# Replacements in a nanobody against PriB

The target is replication restart protein PriB: MVTTNRLVLSGTVCKTPVRKVSPSGIPHCQFVLEHRSTQQEAGFSRQTWCRMPIVVSGQQSQALTHSITVGSQLTVEGFISCHQGRNGLNKLVLHAEQIEFIDSGD

The starting nanobody, numbered sequentially, is: EVQLVESGGGVVQPGGSLRLSCAASGFTISSYFMYWYRQAAGIERELIASISVGGSLYYVDSVKGRFTISRDNSENTMYLQMNSLRAEDTGLYYCAAIKARGIRLSNIKIYWGQGTLVTVSS

A model of the two together, with the target as the first chain:
């Protein structure tokens, strides 16, 4: 049985990407996407915002991640998972599978 | 058809300089993320420099301050100016391009040149 896990989010990179290599040798690039929008909920307008941790994993993706900087406007699609953070708090992370640059990066 | 052709490699003494060129055809370099990679014998290719569509620059620490990436959109050519060359800079140098739109991370299309050899020896 396949269970759907897909999130699509547009936003602006608000923290400098951090690069790490896992113990298995897989490179990762981590950054934070800040989203702001107005959504309709129960017939009313709602202002929304969030900061979503994004991870881009795998050697083949690392060249592209050097084009991602603070201020880059992106649409990211992938799956989400919870991870326990450094202080024990759970964090949602969006694992990127597709990226679209809205303003061609800088 | 998309093609990238590197040139400008050669033999140079330590401390010397070379300028590499990457001539592109079949696409406009201003709409692509452009990269320089190098490959020493027995080692995987490594990214050493890039220039984004918006002009933002990246350099790996080992070349920062010594190498300069640039492009000339009117000649559809990217350059790598390499100064203060060291023996460890010896290798094949490749240019690469990624289209700046429609990027799927599981299937990134990277266009590669054939490489130009740089040898730094005393």
């Amino acid at each position: 049985m396949v269970t759907t896990n897909r999130l699509v989010l547009s936003g602006t990179v608000c923290k400098t990407p951090v690069r790490k290599v896992s113990p298995s040798g897989i490179p990762h690039c981590q950054f934070v996407l800040e989203h702001r929008s107005t959504q309709q909920e129960a017939g009313f307008s709602r202002q929304t915002w969030c900061r979503m941790p994004i991870v881009v994993s795998g050697q083949q993706s690392q060249a592209l991640t050097h084009s991602i900087t603070v201020g880059s406007q992106l649409t990211v699609e992938g799956f989400i998972s919870c991870h326990q953070g450094r202080n024990g708090l759970n964090k949602l992370v969006l694992h990127a599978e597709q990226i679209e640059f809205i303003d061609s990066g800088d | 058809e998309v093609q990238l052709v590197e040139s400008g490699g050669g033999v140079v003494q330590p401390g010397g300089s070379l300028r590499l060129s990457c001539a592109a055809s079949g696409f406009t370099i201003s709409s692509y993320f452009m990269y320089w990679y190098r490959q020493a014998a027995g080692i995987e290719r490594e990214l050493i420099a890039s220039i984004s569509v918006g002009g933002s620059l990246y350099y790996v620490d080992s070349v920062k301050g010594r190498f300069t990436i640039s492009r000339d959109n009117s000649e559809n050519t990217m350059y790598l100016q390499m100064n203060s060359l060291r023996a460890e800079d010896t290798g094949l140098y490749y240019c690469a391009a990624i289209k700046a739109r429609g990027i799927r991370l599981s299937n990134i299309k990277i266009y590669w040149g054939q490489g130009t050899l740089v040898t730094v020896s005393s």

All structures and outcomes here are computed predictions, with nothing measured in a laboratory.

## Tyrosine 58 to threonine, leucine 105 to tryptophan

Q: With the starting nanobody as the template, what do these CDR2 and CDR3 replacements do?

A: The modelled interface deteriorates sharply, leaving no reliable placement. In the template, Tyr58 rests on PriB's His66, while Leu105 nestles among PriB's Val56, Ala96, Glu97 and Ile99. Tryptophan may be too bulky there, though either replacement could be responsible.

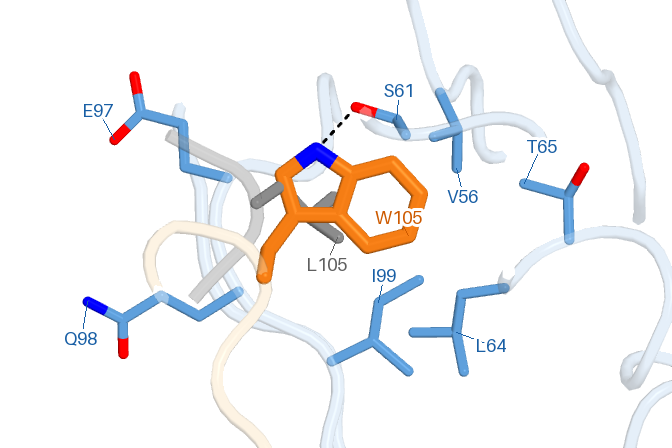
Leucine 105 (gray) to tryptophan (orange), with target residues including Val56 and Ile99 in blue. Here and below, any dashes link polar atoms that lie close in one sampled model; some don't hold up in repeat predictions, and the text doesn't count them.

## Serine 52 to phenylalanine, asparagine 107 to phenylalanine

Q: How do new aromatic rings in CDR2 and CDR3 fare?

A: The modelled interface deteriorates. Ser52 has no stable target contact, and Asn107 only grazes PriB's Gln60. The candidate cannot be placed confidently, so contacts do not explain the loss.

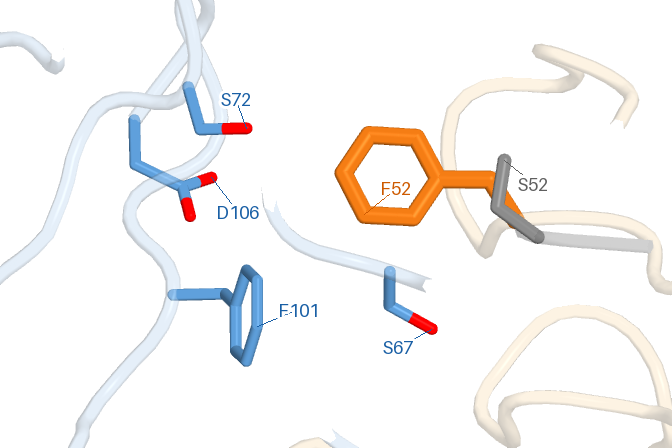
Serine 52 to phenylalanine, near target Ser67 and Phe101.

## Serine 52 to asparagine, glycine 54 to arginine

Q: What about longer polar side chains in CDR2?

A: They improve the modelled interface, and this candidate becomes the template. Neither original residue engages PriB steadily. Asn52 now hydrogen-bonds to target Ser67 and Gly105, while Arg54 bonds to the backbone of target Asp103 and lies against Asp106. Arginine's positive charge plausibly suits this acidic stretch.

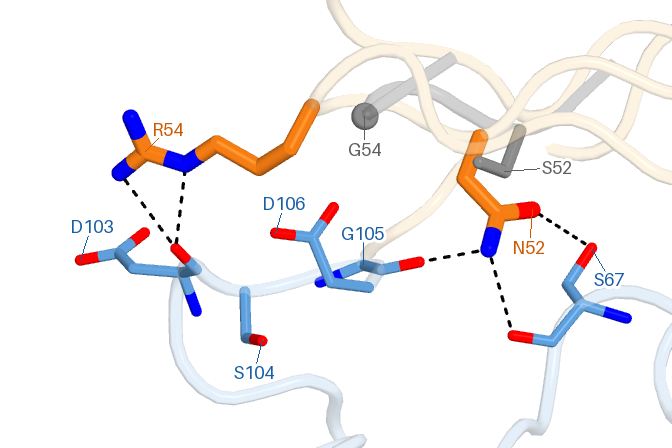
Serine 52 to asparagine and glycine 54 to arginine, near target Ser67 and Asp103.

## Asparagine 52 to aspartate, arginine 104 to leucine

Q: What if CDR2 gains an acid and CDR3 loses a base?

A: The modelled interface deteriorates greatly, and docking becomes uncertain. Aspartate lacks Asn52's hydrogen-bond donor and may repel PriB's nearby acids. Leucine cannot reproduce Arg104's hydrogen bond to target Gln98.

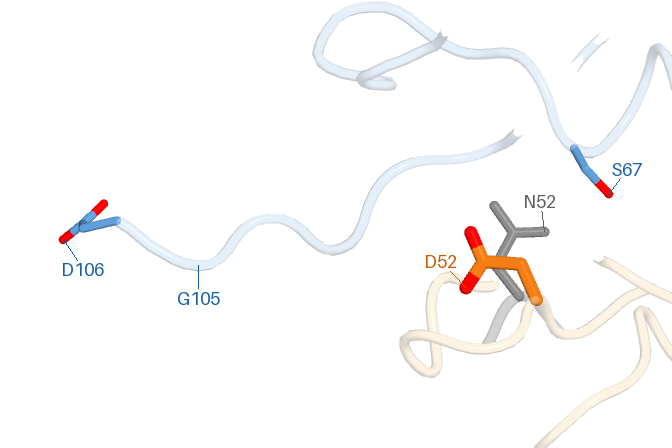
Asparagine 52 to aspartate, near target Ser67 and Asp106.

## Phenylalanine 33 to tryptophan, isoleucine 108 to leucine

Q: How do conservative replacements in CDR1 and CDR3 compare?

A: A large deterioration follows, with no dependable modelled arrangement. The template's Phe33 meets PriB's Leu64, Ser67 and Phe101, and its Ile108 meets PriB's Ser61 and Leu64. Shape may matter here as well as hydrophobicity.

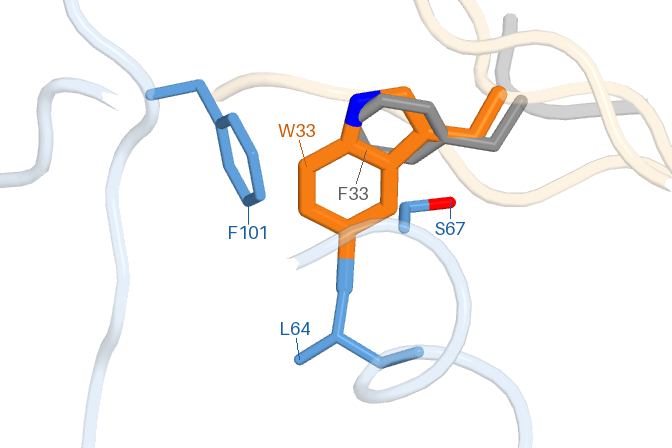
Phenylalanine 33 to tryptophan, near target Leu64 and Phe101.

## Asparagine 52 to proline, arginine 54 to histidine

Q: What happens when both new CDR2 residues change again?

A: The modelled interface deteriorates. Pro52 loses the hydrogen bonds to target Ser67 and Gly105. His54 still touches target Asp103 but no longer bonds to it, and binder Ser56 loses its bond to target Asp106.

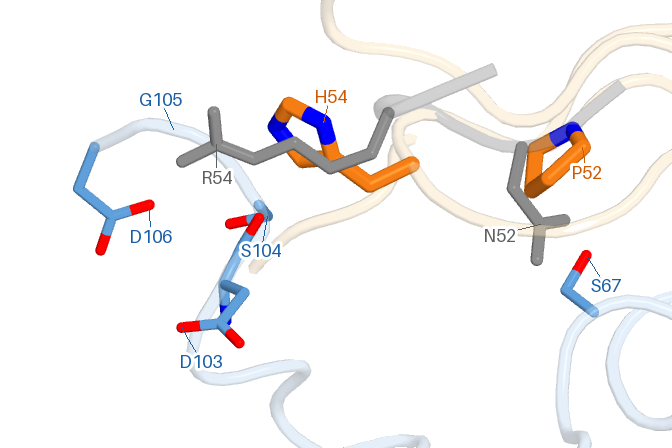
Asparagine 52 to proline and arginine 54 to histidine, near target Ser67 and Asp103.

## Leucine 105 to methionine, isoleucine 110 to leucine

Q: What comes of exchanging these hydrophobic CDR3 residues?

A: The modelled interface holds about level, and the template stays. Met105 keeps target Glu97 and Ile99, trading Val56 and Ala96 for Leu64; its flexibility probably helps it fit. Position 110 remains peripheral.

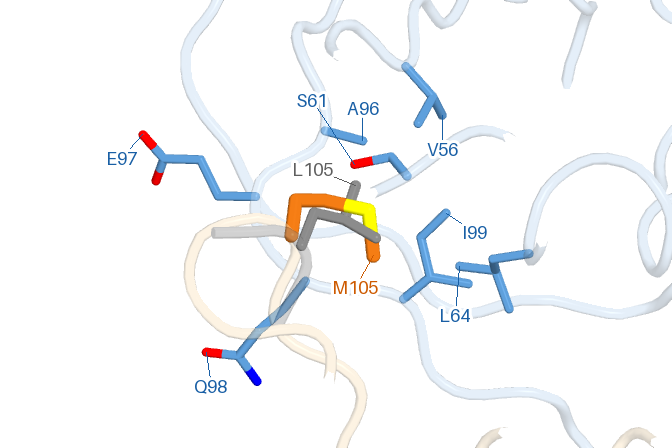
Leucine 105 to methionine, near target Leu64 and Ile99.

## Serine 50 to glutamine, serine 106 to threonine

Q: What if a serine grows in both CDR2 and CDR3?

A: The modelled interface deteriorates severely. Both serines only skim PriB, whereas Gln50 hydrogen-bonds to target Ser67 and Thr106 leans on target Glu97. However, binder Asn52 loses its bond to Ser67's backbone, so the added contacts may disturb the existing fit.

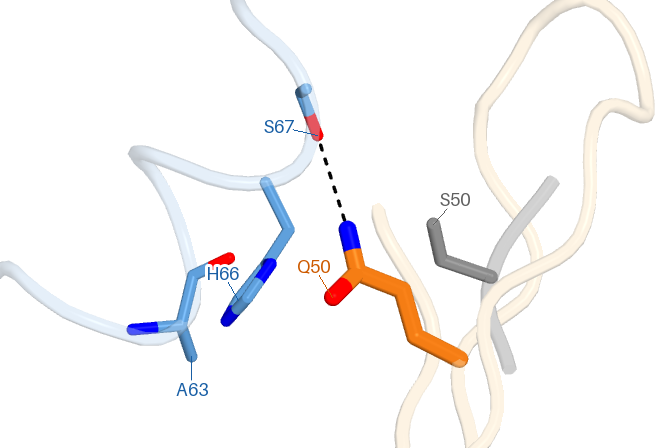
Serine 50 to glutamine, near target His66 and Ser67.

## Tyrosine 35 to histidine, leucine 105 to phenylalanine

Q: How do these rings perform in CDR1 and CDR3?

A: The modelled interface deteriorates steeply, with no trustworthy placement. Tyr35 touches PriB's Ala63 and hydrogen-bonds to its Ser67, which histidine may not reach. Phenylalanine, like tryptophan, may crowd the site around target Val56.

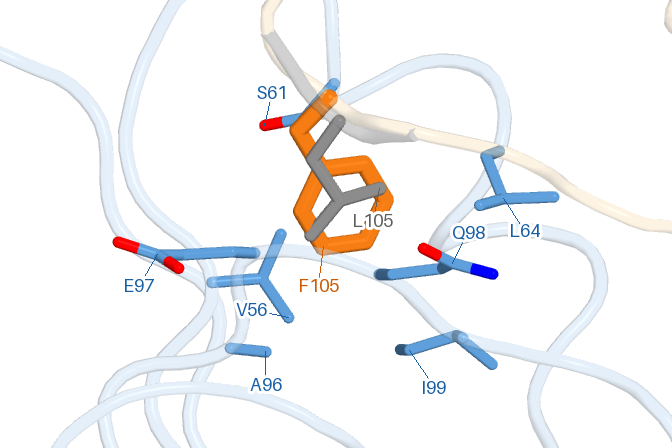
Leucine 105 to phenylalanine, near target Val56 and Ile99.

## Tyrosine 58 to valine, glycine 102 to tyrosine

Q: What if CDR2 loses a tyrosine and CDR3 gains one?

A: This candidate's modelled interface deteriorates. Val58 only brushes target His66, where tyrosine sat firmly, and Tyr102 loses glycine's backbone hydrogen bond to target Glu100. Binder Arg54 also stops packing against target Asp103.

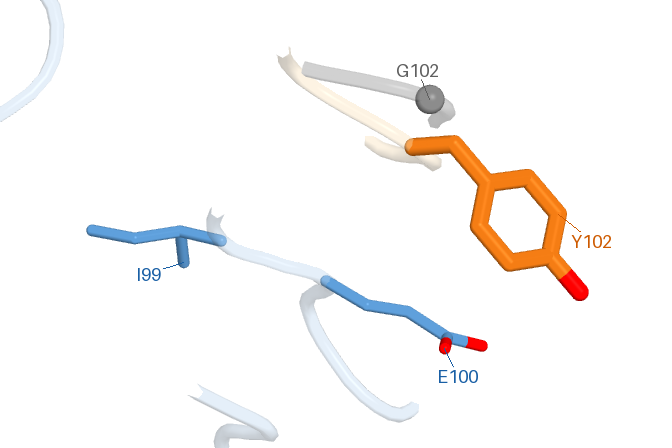
Glycine 102 to tyrosine, near target Ile99 and Glu100.

## Asparagine 52 to serine, tyrosine 58 to proline

Q: What does restoring serine alongside a CDR2 proline do?

A: The modelled interface fares about the same, so the template is kept. Asn52's hydrogen bonds vanish, Pro58 meets target Thr69 instead of His66, and binder Leu57 reaches target Ser67. The new packing may offset the losses.

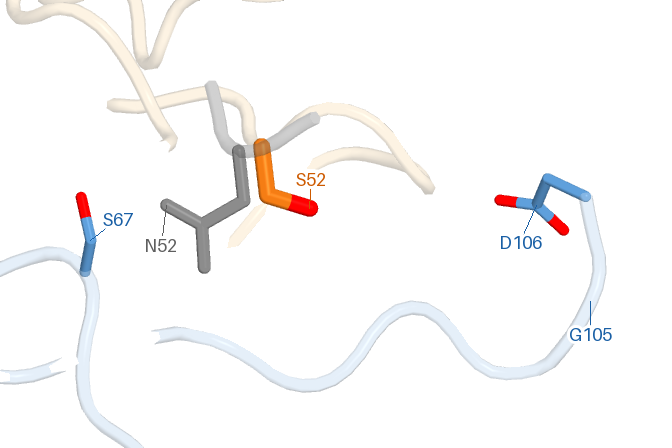
Asparagine 52 to serine, near target Ser67 and Gly105.

## Asparagine 52 to aspartate, arginine 54 to tyrosine

Q: How does a more negative CDR2 fare?

A: The modelled interface deteriorates heavily, and no convincing complex emerges. The replaced residues bond to PriB's Ser67, Asp103 and Gly105. Repulsion from this acidic region would fit both candidates carrying Asp52, though neither isolates it.

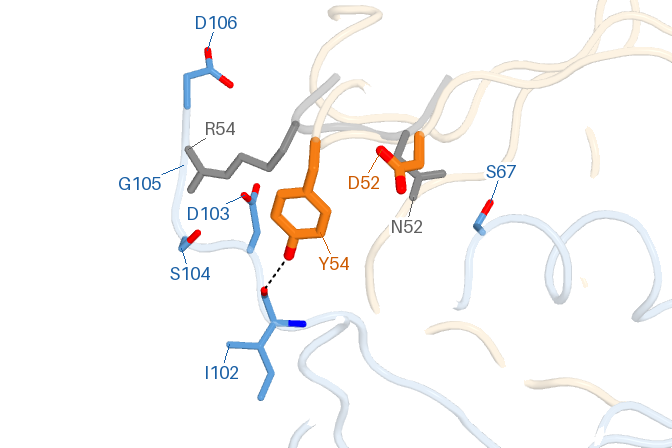
Asparagine 52 to aspartate and arginine 54 to tyrosine, near target Asp103 and Asp106.

## Arginine 101 to glycine, glycine 102 to arginine

Q: What happens when these CDR3 neighbours trade places?

A: The modelled interface improves greatly, making this candidate the template. Arg102 takes over Arg101's salt bridge to target Glu100 and lies along target Gln98, which binder Arg104 now merely grazes. Gly101 pairs backbone to backbone with PriB's Phe101. Glycine's flexibility may let the loop follow the target strand further.

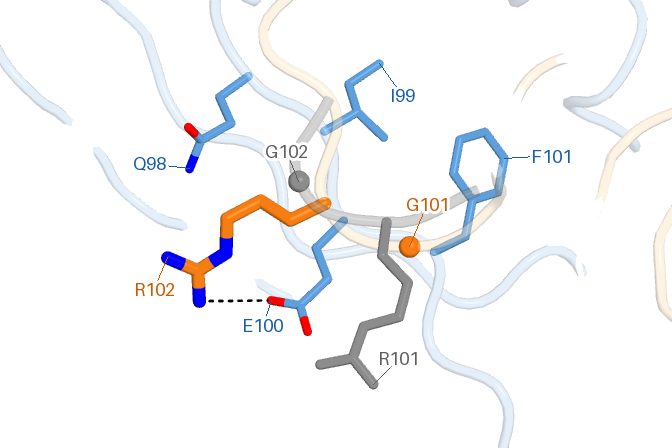
Arginine 101 to glycine and glycine 102 to arginine, near target Glu100 and Phe101.

## Glycine 101 to arginine, arginine 104 to asparagine

Q: What if CDR3 regains one arginine and gives up another?

A: The modelled interface deteriorates. Arg101 loses the backbone pairing with target Phe101, which may outweigh Asn104's packing against target Gln98 and a new salt bridge from Arg102 to target Glu77.

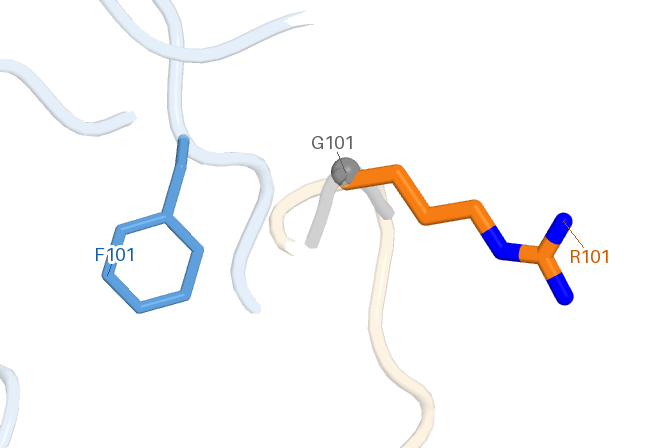
Glycine 101 to arginine, near target Phe101.

## Tyrosine 35 to serine, serine 50 to valine

Q: How do these small side chains serve CDR1 and CDR2?

A: They bring a large deterioration in the modelled interface. Ser35, presumably too short, loses tyrosine's contacts with target Ala63 and Ser67. Val50 lacks a hydroxyl and forfeits the bond this template's Ser50 makes to the backbone of target His66.

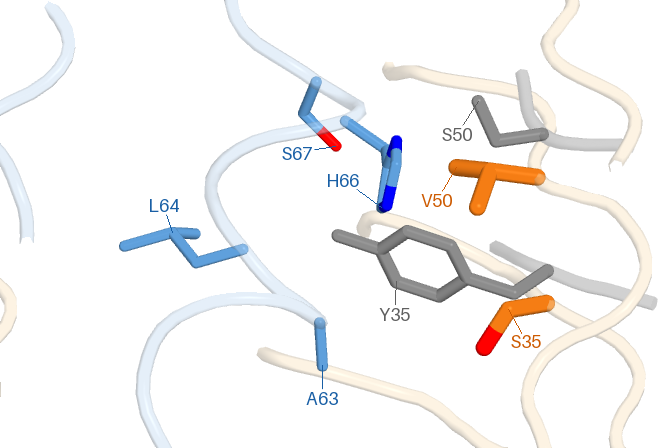
Tyrosine 35 to serine and serine 50 to valine, near target His66 and Ser67.

## Arginine 54 to alanine, arginine 104 to asparagine

Q: What follows from removing arginines in CDR2 and CDR3?

A: The modelled interface deteriorates, although contacts hardly explain why. Ala54 loses only glancing contact with target Asp103 and Ser104, and binder position 104 skims target Glu97 and Gln98 either way. Longer-range charge attraction may contribute.

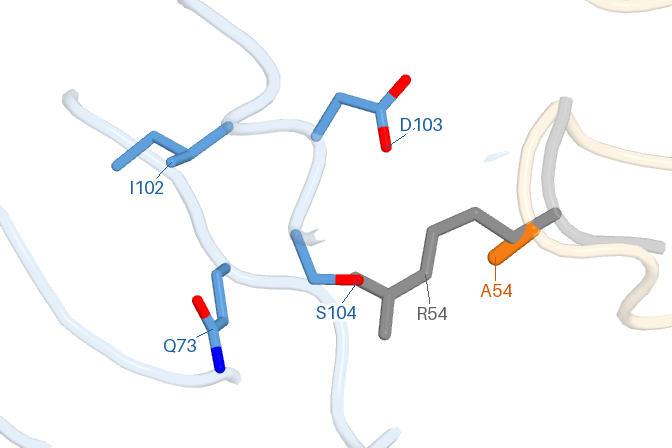
Arginine 54 to alanine, near target Asp103 and Ser104.

## Tyrosine 35 to isoleucine, isoleucine 98 to methionine

Q: What do these nonpolar replacements in CDR1 and CDR3 yield?

A: The modelled interface deteriorates sharply. Met98 keeps target Leu64 and adds Ala63, but Ile35 scarcely reaches Ala63 and loses the hydrogen bond to target Ser67. Losing tyrosine seems the likelier cause.

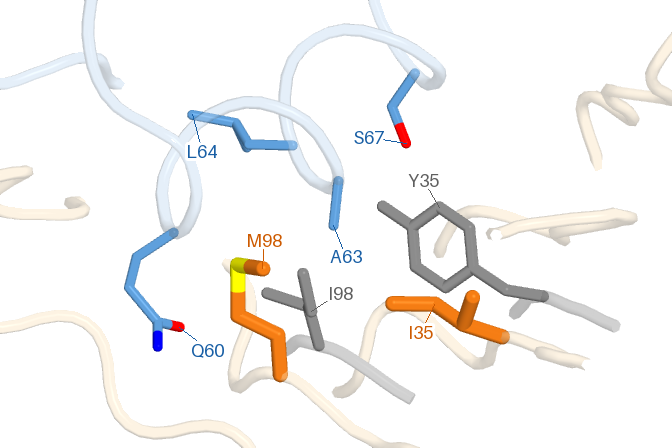
Tyrosine 35 to isoleucine and isoleucine 98 to methionine, near target Ala63 and Leu64.

## Tyrosine 35 to asparagine, arginine 102 to asparagine

Q: How do amides fare at these CDR1 and CDR3 positions?

A: With them, the modelled interface deteriorates. Asn35 loses the bond to target Ser67, and Asn102 exchanges the salt bridge to target Glu100 for a hydrogen bond to target Gln98. Binder Ile98 also slips off target Leu64.

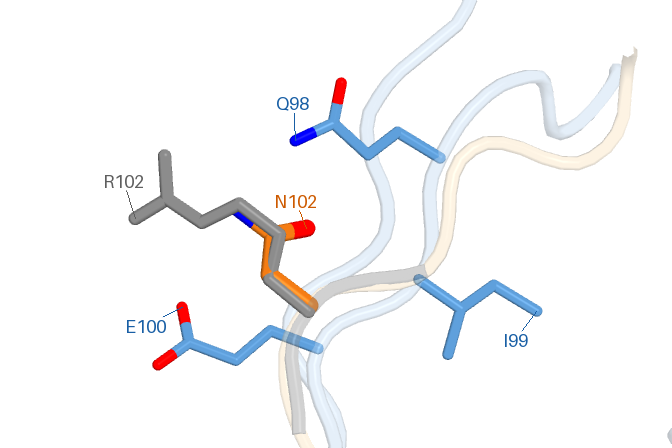
Arginine 102 to asparagine, near target Gln98 and Glu100.

## The resulting design

The best design carries Asn52, Arg54, Gly101 and Arg102. Its modelled interface improves greatly on the start and is predicted with moderate confidence.

Its sequence is: EVQLVESGGGVVQPGGSLRLSCAASGFTISSYFMYWYRQAAGIERELIASINVRGSLYYVDSVKGRFTISRDNSENTMYLQMNSLRAEDTGLYYCAAIKAGRIRLSNIKIYWGQGTLVTVSS

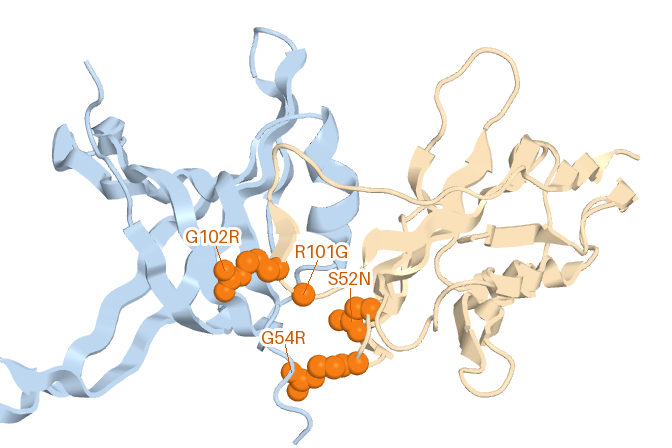
The whole complex, with PriB pale blue, the nanobody pale orange and the replaced side chains as orange spheres.

## What PriB wants from a binder

The predictions favor a CDR3 whose Gly101, Ile103 and Leu105 pair with the backbone of PriB's Phe101, Ile99 and Glu97, while Arg102 bridges to target Glu100. They also favor hydrophobic binder residues Phe33, Ile98, Ile103 and Ile108 around target Leu64, and leucine or methionine at 105. Along PriB's helix, binder Tyr35 and Ser50 supply hydrogen bonds, while Leu47 and Tyr58 cover target His66. Asn52 with Arg54 is favored too, although neither keeps a firm contact in the final model.

The predictions disfavor aromatic rings at binder position 105, aspartate at 52, larger residues at 33 or 50, and losing Tyr35 or Arg54. Because every candidate pairs its replacements, these preferences for single positions remain inferences.